# Antibody Fv against an archaeal PUA domain

The target was the PUA domain of probable tRNA pseudouridine synthase B from Archaeoglobus fulgidus.

Target sequence: LPKIVIKDSAVDAICHGANLSVRGVAYVEKNVKKDSTVAIFTLKNELVAIGRALMDAEDIYRLKKGIAADIQRVMM

Starting Fv, numbered sequentially along each chain: VH: QVQLVQSGAEVKKPGSSVKVSCKASGYTFSKQLISWVRQAPGQGLEWMGRIIVIFGIKNYAQKFQGRVTITADKSTSTAYMELSSLRSEDTAVYYCARLSGGGKGSRGFRYWGQGTTVTVSS VL: QSVLTQPPSASGTPGQRVTISCSGSSSNFGDLRLNWYQQLPGTAPKLLIYDNNKRPRGVPDRFSGSKSGTSASLAISGLQSEDEADYYCAAYDSSLVADVFGGGIKLTVL

Predicted complex (target, then binder):
Amino acid sequence: LPKIVIKDSAVDAICHGANLSVRGVAYVEKNVKKDSTVAIFTLKNELVAIGRALMDAEDIYRLKKGIAADIQRVMM
Amino acid sequence: QVQLVQSGAEVKKPGSSVKVSCKASGYTFSKQLISWVRQAPGQGLEWMGRIIVIFGIKNYAQKFQGRVTITADKSTSTAYMELSSLRSEDTAVYYCARLSGGGKGSRGFRYWGQGTTVTVSS
Amino acid sequence: QSVLTQPPSASGTPGQRVTISCSGSSSNFGDLRLNWYQQLPGTAPKLLIYDNNKRPRGVPDRFSGSKSGTSASLAISGLQSEDEADYYCAAYDSSLVADVFGGGIKLTVL
Repeated sequence: LPKIVIKDSAVDAICHGANLSVRGVAYVEKNVKKDSTVAIFTLKNELVAIGRALMDAEDIYRLKKGIAADIQRVMM
Repeated sequence: QVQLVQSGAEVKKPGSSVKVSCKASGYTFSKQLISWVRQAPGQGLEWMGRIIVIFGIKNYAQKFQGRVTITADKSTSTAYMELSSLRSEDTAVYYCARLSGGGKGSRGFRYWGQGTTVTVSS
Repeated sequence: QSVLTQPPSASGTPGQRVTISCSGSSSNFGDLRLNWYQQLPGTAPKLLIYDNNKRPRGVPDRFSGSKSGTSASLAISGLQSEDEADYYCAAYDSSLVADVFGGGIKLTVL
């Protein structure tokens, strides 16, 4: 799956059911496309969740606000 | 089948520290989110903090920041909460609690330890 | 000032339906997902309702939750004497990165 790597503060929020904001993203792979299934990882490359991208990778990288992904399943 | 078993009651003097243990069984410990909640006599429930065991990520309520330390030992499947600089107001029952596993959306604390009474008196 | 506010007490009679409230004053209350706990004297809390209105397995369907606007409710139908307990609403507040509990409400069954 295409990957999104997230900050520690975003991990806590996602584990409590929040969606992934662009502010929580540390890195995004270029092959992330809007509406695709994405795997969401910690900075230590540990799987946190599976989600659906709501933006292309370029928008996730560029924008200061917005929801990058809708979280479908938390892996814990 | 999921169980959280806490250490026994403690009597402490003001200014000292207490460390309460919470041994988990019946589910993979590393996948647990363990919170600590206390209840002073005749009072309500008060969330103190949590650890997300697999990631080592900790968050504390602002009231306890600087006095509380939450840790986990994966080899013994045990979480710990240490409260320092104890005062009489810290007299309470201390619970560990765990979120339900899996799924999307908000999850409540499905599993609770039996509670550990800590009495702070001179 | 609590994020979640509950009245200190409520009462009802056996067989009736009672509604226990929880309100929030913060602008983010609409985003909170409420959980409800029952605490019998001398015991640990028990999860009754999560995610506003969902019941864990083993919780009877006479317990129900709802949420609207700035308030949430736990309803107990067919009230029984063993329902006499303290009831807490709770939520994870992402703006605080913290769980919060209401002050609790003592339900007396008359």

Every structure and outcome here came from computational prediction, and none was measured in an assay.

## Light CDR3 and heavy CDR3

The first mutant swapped light Ser94 to Glu, at a CDR3 position with no stable target contact. It scored above the starting design and became the incumbent. The glutamate lay against target Ala13, so its longer side chain probably reached surface that serine could not.

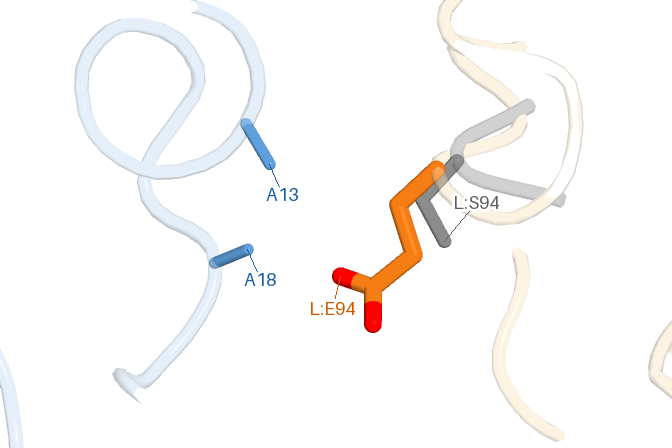
Light Ser94 to Glu, with the old side chain gray, the new one orange, and target Ala13 and Ala18 blue. These views use one predicted model apiece and draw its polar contacts as dashes; the text goes by what most predictions agree on, which may be fewer bonds.

Next, heavy Gly101 to Ile in CDR3 was paired with light Gly30 to Arg in CDR1. Neither glycine had consistently touched the target. The pair was predicted to strengthen binding, and both were carried forward. Heavy Ile101 settled against target Cys15, Val74 and Met76, while light Arg30 found no lasting partner. Heavy Lys104 lost a salt bridge to target Asp70, and heavy Arg107 a hydrogen bond to the target Cys15 backbone. Covering a hydrophobic patch plausibly outweighed those losses, though neither swap was tested alone.

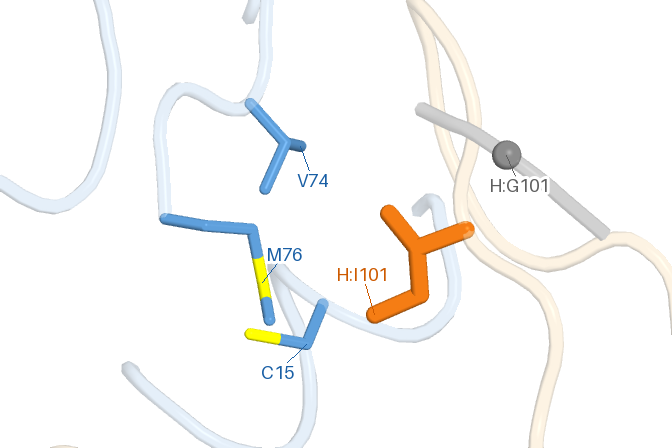
Heavy Gly101 to Ile, with target Cys15, Val74 and Met76.

## Around target Asp12 and His16

Heavy Arg50 to Lys in CDR2 came with heavy Leu99 to Asn in CDR3. The arginine had formed a salt bridge with target Asp12 and a hydrogen bond to target His16, and both old residues had packed against that histidine. This mutant scored far below the incumbent. Heavy Lys50 kept the salt bridge and heavy Asn99 hydrogen-bonded to target His16, but the binder shifted and heavy Asn59 lost its hydrogen bond to target Asp12. Poorer packing around the histidine ring may have been the cost.

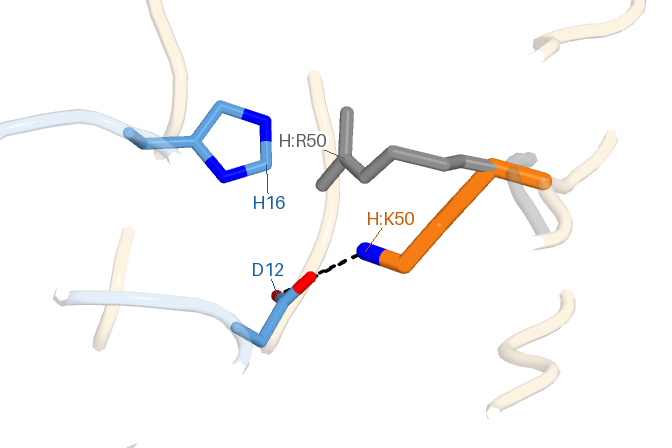
Heavy Arg50 to Lys, with target Asp12 and His16.

Another mutant combined heavy Lys31 to Asn, Arg50 to His and Arg107 to Lys with light Leu34 to Ile. Heavy Lys31, in CDR1, had rested on target Met76, and heavy Arg50 had held target Asp12 and His16; the other two had no regular partner. It scored about level with the incumbent and was set aside. Heavy His50 hydrogen-bonded to target Asp12, while heavy Asn59 and light Tyr92 stopped doing so. New hydrogen bonds to target Cys15, His16 and Lys44 may have compensated.

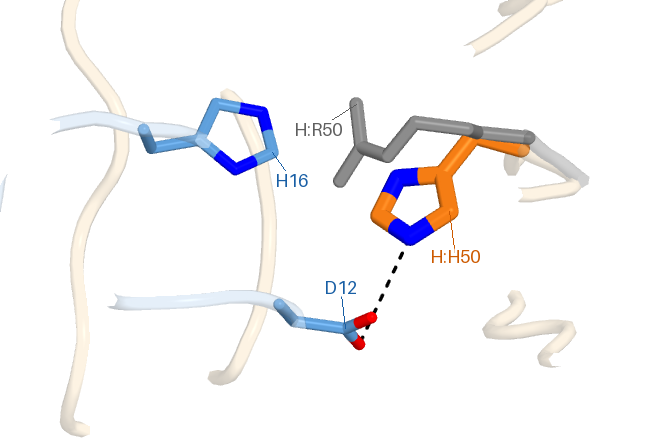
Heavy Arg50 to His, with target Asp12 and His16.

Heavy Arg50 to His was then made alone, replacing the same partner of target Asp12 and His16. Predicted binding was essentially unchanged, and the incumbent stayed. Histidine offered only a hydrogen bond to target Asp12, while heavy Ile52 gained packing with target Cys15 and heavy Lys104 regained its salt bridge. A full positive charge at heavy position 50 therefore seemed dispensable.

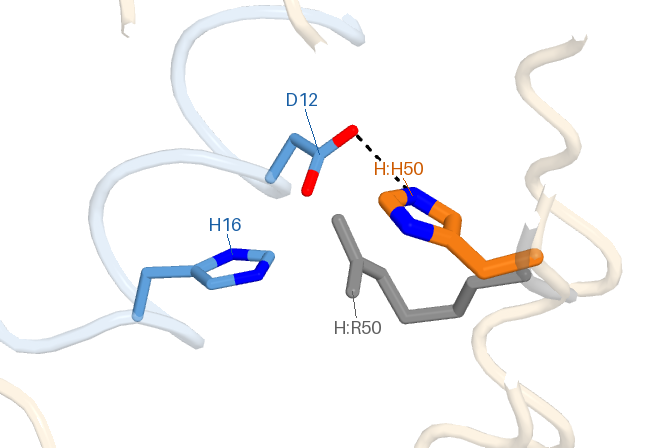
The single swap of heavy Arg50 to His, beside target Asp12 and His16.

Heavy Ser106 to Asn altered a CDR3 residue that had leaned on target His16. The mutant roughly matched the incumbent in silico and was not kept. Asparagine only grazed target His16 and Gly17, but heavy Lys104 reached target Asp70 and the Ile71 backbone. This glycine-rich loop may simply have traded one foothold for another.

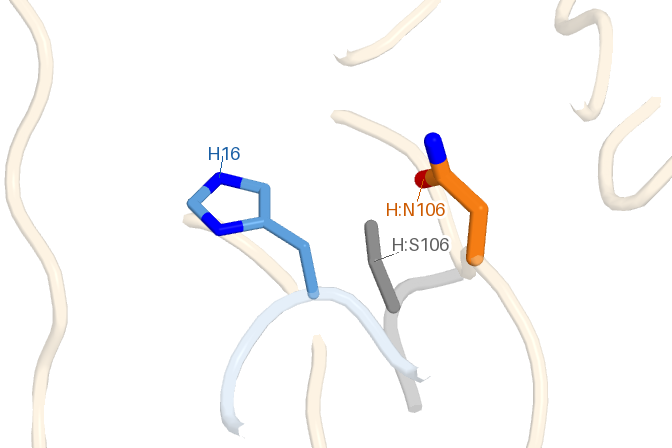
Heavy Ser106 to Asn near target His16, with the old binder overlaid on the new pose.

Heavy Lys31 to Asn and Arg50 to His were tried as a pair, replacing the lysine on target Met76 and the arginine on target Asp12 and His16. Together they were predicted to weaken binding. Heavy Asn31 still lay against the methionine, and heavy His50 hydrogen-bonded to the aspartate. Since the histidine alone had been neutral, the asparagine appeared costly in this setting, although the contacts did not show why.

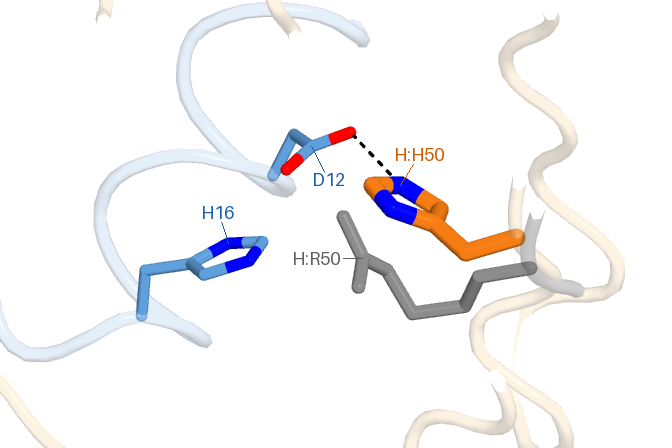
Target Asp12 and His16 around the swap of heavy Arg50 to His.

## The loops around target His16 and Met76

Heavy Lys31 to Met, Leu99 to Thr and Gly103 to Trp were combined with light Tyr92 to Ser. The heavy lysine had touched target Met76, the leucine target His16, and the glycine, faintly, target Arg73 and Val74. Light Tyr92 had hydrogen-bonded to target Asp12 and covered it along with target Ala13 and His16. The mutant underperformed by a wide margin in silico. It could not be placed reliably, so its contacts were unknown. Removing the aromatic ring or crowding the glycine position could each have contributed.

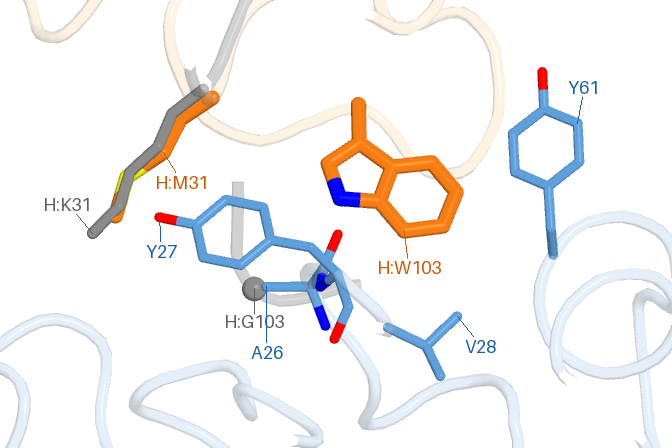
Heavy Gly103 to Trp and Lys31 to Met, with target Ala26, Tyr27, Val28 and Tyr61 and the old binder overlaid on the new pose.

The next mutant carried heavy Thr28 to Ser, Ile57 to Leu and Ser106 to Ile, plus light Asp99 to Thr. The heavy threonine had lacked a stable contact, the isoleucine had met target Asp8 and Val11, and the serine had met target His16, which light Asp99 brushed. It scored below the incumbent. Heavy Leu57 kept the same partners, but heavy Ile106 came away from the target. Heavy Arg50 lost its hydrogen bond to target His16, as did heavy Asn59 and light Tyr92 theirs to target Asp12, suggesting a loosened polar center.

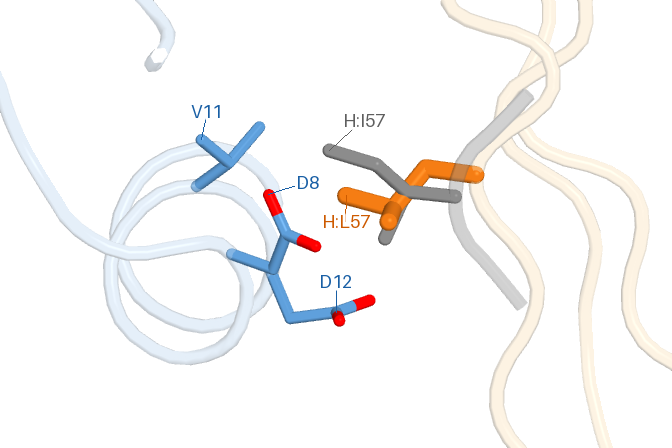
Heavy Ile57 to Leu, with target Asp8, Val11 and Asp12.

Heavy Ser106 to Ile and light Asp99 to Asn replaced a firm and a faint neighbor of target His16, respectively. The result was a near tie in silico, leaving the incumbent in place. Heavy Ile106 packed against target Ala18, and light Asn99 hydrogen-bonded to target His16 as heavy Arg50 let go of it. The exchanges probably balanced out.

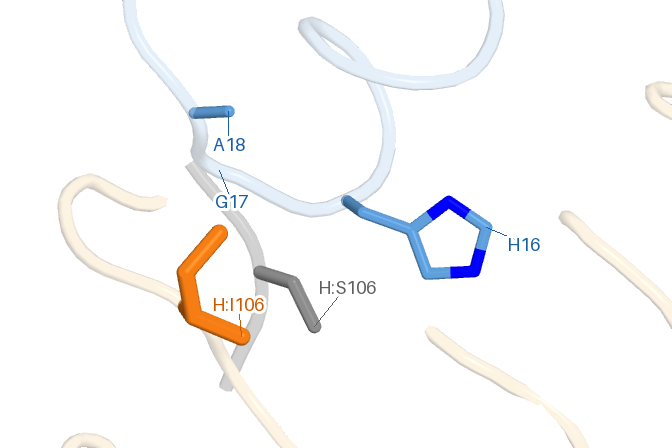
Heavy Ser106 to Ile near target His16, Gly17 and Ala18, with the old binder overlaid on the new pose.

Heavy Lys31 to Leu, Ile101 to Gly and Gly105 to Lys accompanied light Glu94 to Ser. The heavy lysine had contacted target Met76, the isoleucine target Cys15, Val74 and Met76, and the glycine, marginally, target His16 and Gly17. Light Glu94 had rested on target Ala13. Binding was predicted to weaken sharply, and no dependable placement emerged. Undoing two earlier swaps that had added packing was a likely cause, but the four effects could not be separated.

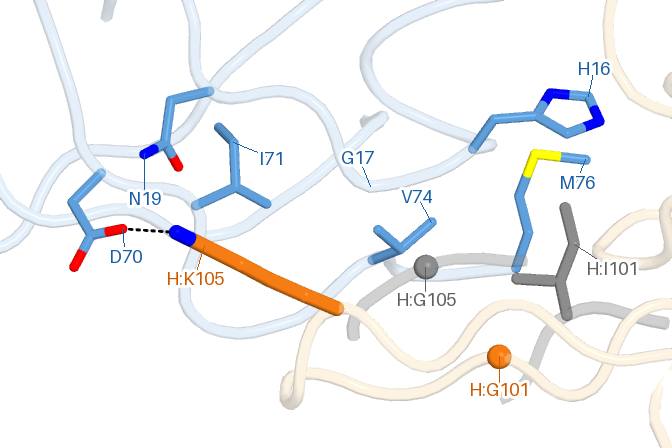
Heavy Gly105 to Lys and Ile101 to Gly, with target residues including His16, Gly17, Val74 and Met76.

Heavy Ser106 to Ile and light Asp99 to Asn, both beside target His16, returned with heavy Arg107 to Lys and Gly108 to Ala, at positions without lasting contacts. This combination underperformed in silico. Heavy Lys107 and light Asn99 engaged target His16, but heavy Arg50 released it and heavy Ile106 found no partner. Because the first two swaps had been neutral together, the added pair seemed responsible, perhaps through alanine restricting the loop.

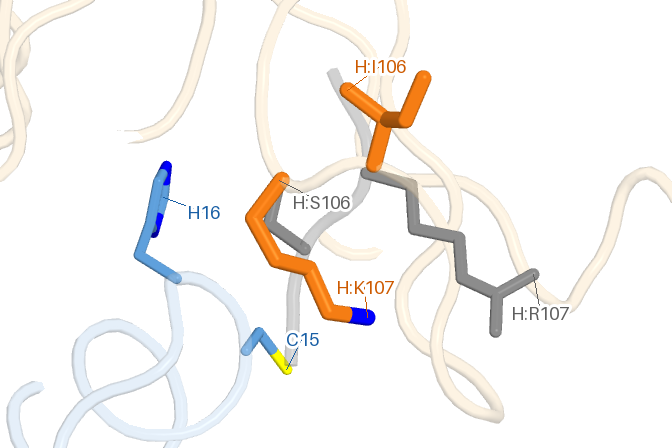
Heavy Arg107 to Lys and Ser106 to Ile, with target Cys15 and His16.

## The target helix and its following loop

Heavy Ile57 to Leu was tested alone, where CDR2 met target Asp8 and Val11. It scored about the same as the incumbent and was not adopted. Leucine touched the same residues, suggesting that either branched hydrophobic shape suited this spot.

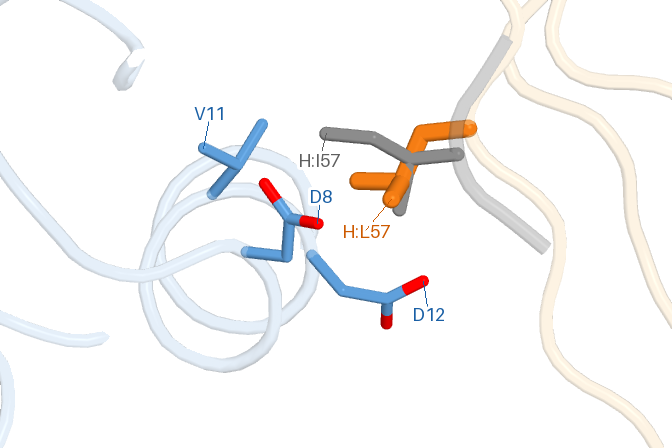
The single swap of heavy Ile57 to Leu, beside target Asp8, Val11 and Asp12.

Heavy Lys31 to Asn, Arg50 to His and Arg107 to Lys were then joined by light Asp99 to Tyr. Heavy Lys31 had touched target Met76, heavy Arg50 target Asp12 and His16, and heavy Arg107 nothing consistently; light Asp99 had skimmed target His16. The mutant outperformed the incumbent in silico and replaced it. Light Tyr99 and heavy Leu33 now packed against target His16, which heavy Leu99 left, and heavy His50 hydrogen-bonded to target Asp12. The same heavy swaps had been neutral alongside light Leu34 to Ile, which pointed to the tyrosine without isolating it. Its ring may have supplied the cover that heavy Arg50 once gave.

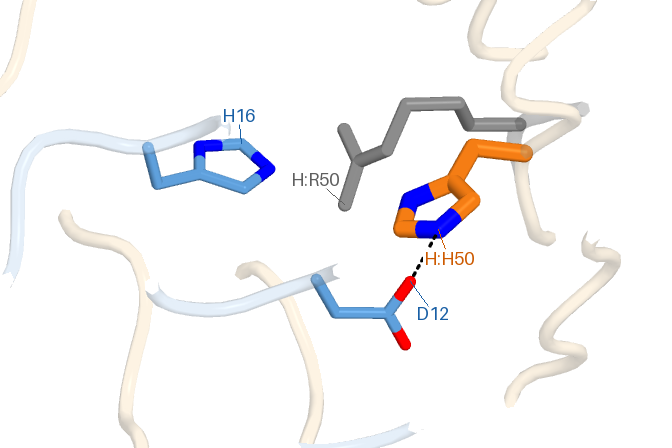
Heavy Arg50 to His, shown beside target Asp12 and His16.

Heavy Gly105 to Lys changed a CDR3 residue that had only brushed target His16 and Gly17. The swap was predicted to strengthen binding and was kept. Lysine merely grazed target Gly17, so its contacts did not explain the gain; an altered loop shape was one possibility.

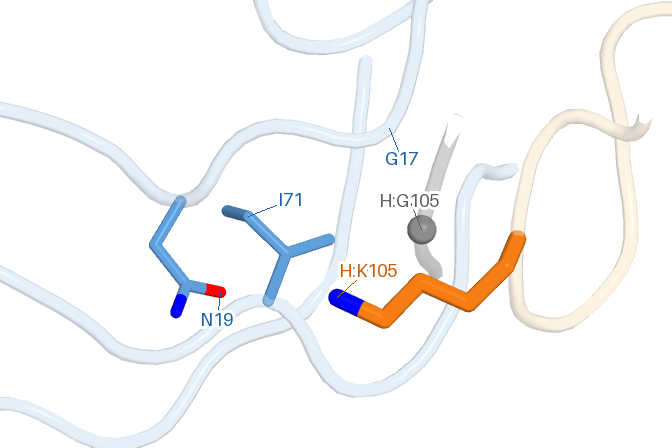
Heavy Gly105 to Lys near target Gly17, Asn19 and Ile71, with the old binder overlaid on the new pose.

## The whole interface

That mutant was the best overall and scored far above the start, with moderate confidence in its predicted interface. It carried heavy Asn31, His50, Ile101, Lys105 and Lys107, and light Arg30, Glu94 and Tyr99.

Final sequence: VH: QVQLVQSGAEVKKPGSSVKVSCKASGYTFSNQLISWVRQAPGQGLEWMGHIIVIFGIKNYAQKFQGRVTITADKSTSTAYMELSSLRSEDTAVYYCARLSIGGKKSKGFRYWGQGTTVTVSS VL: QSVLTQPPSASGTPGQRVTISCSGSSSNFRDLRLNWYQQLPGTAPKLLIYDNNKRPRGVPDRFSGSKSGTSASLAISGLQSEDEADYYCAAYDESLVAYVFGGGIKLTVL

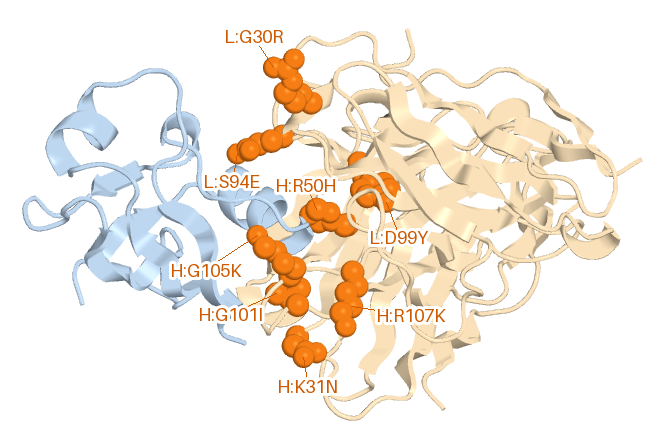
The final complex, with the target pale blue, the binder pale orange and side chains that differ from the start as orange spheres.

The predictions favored hydrogen-bond donors for target Asp12, here heavy His50 and Asn59, and aromatic or aliphatic cover for target His16, from light Tyr92 and Tyr99 and heavy Leu33 and Phe109. They also favored hydrophobic side chains on the adjoining surface: heavy Ile101 on target Cys15 and Met76, and heavy Ile52, Phe55 and Ile57 around target Val11. At the edges, light Glu94 and heavy Lys105 each helped as single swaps.

They disfavored combinations that shrank light Tyr92 or heavy Ile101, made heavy Leu99 polar, or enlarged heavy Gly108 or Gly103, whose backbone ultimately hydrogen-bonded to that of target Val74. None of those swaps was tested alone, so each remained a caution rather than a rule.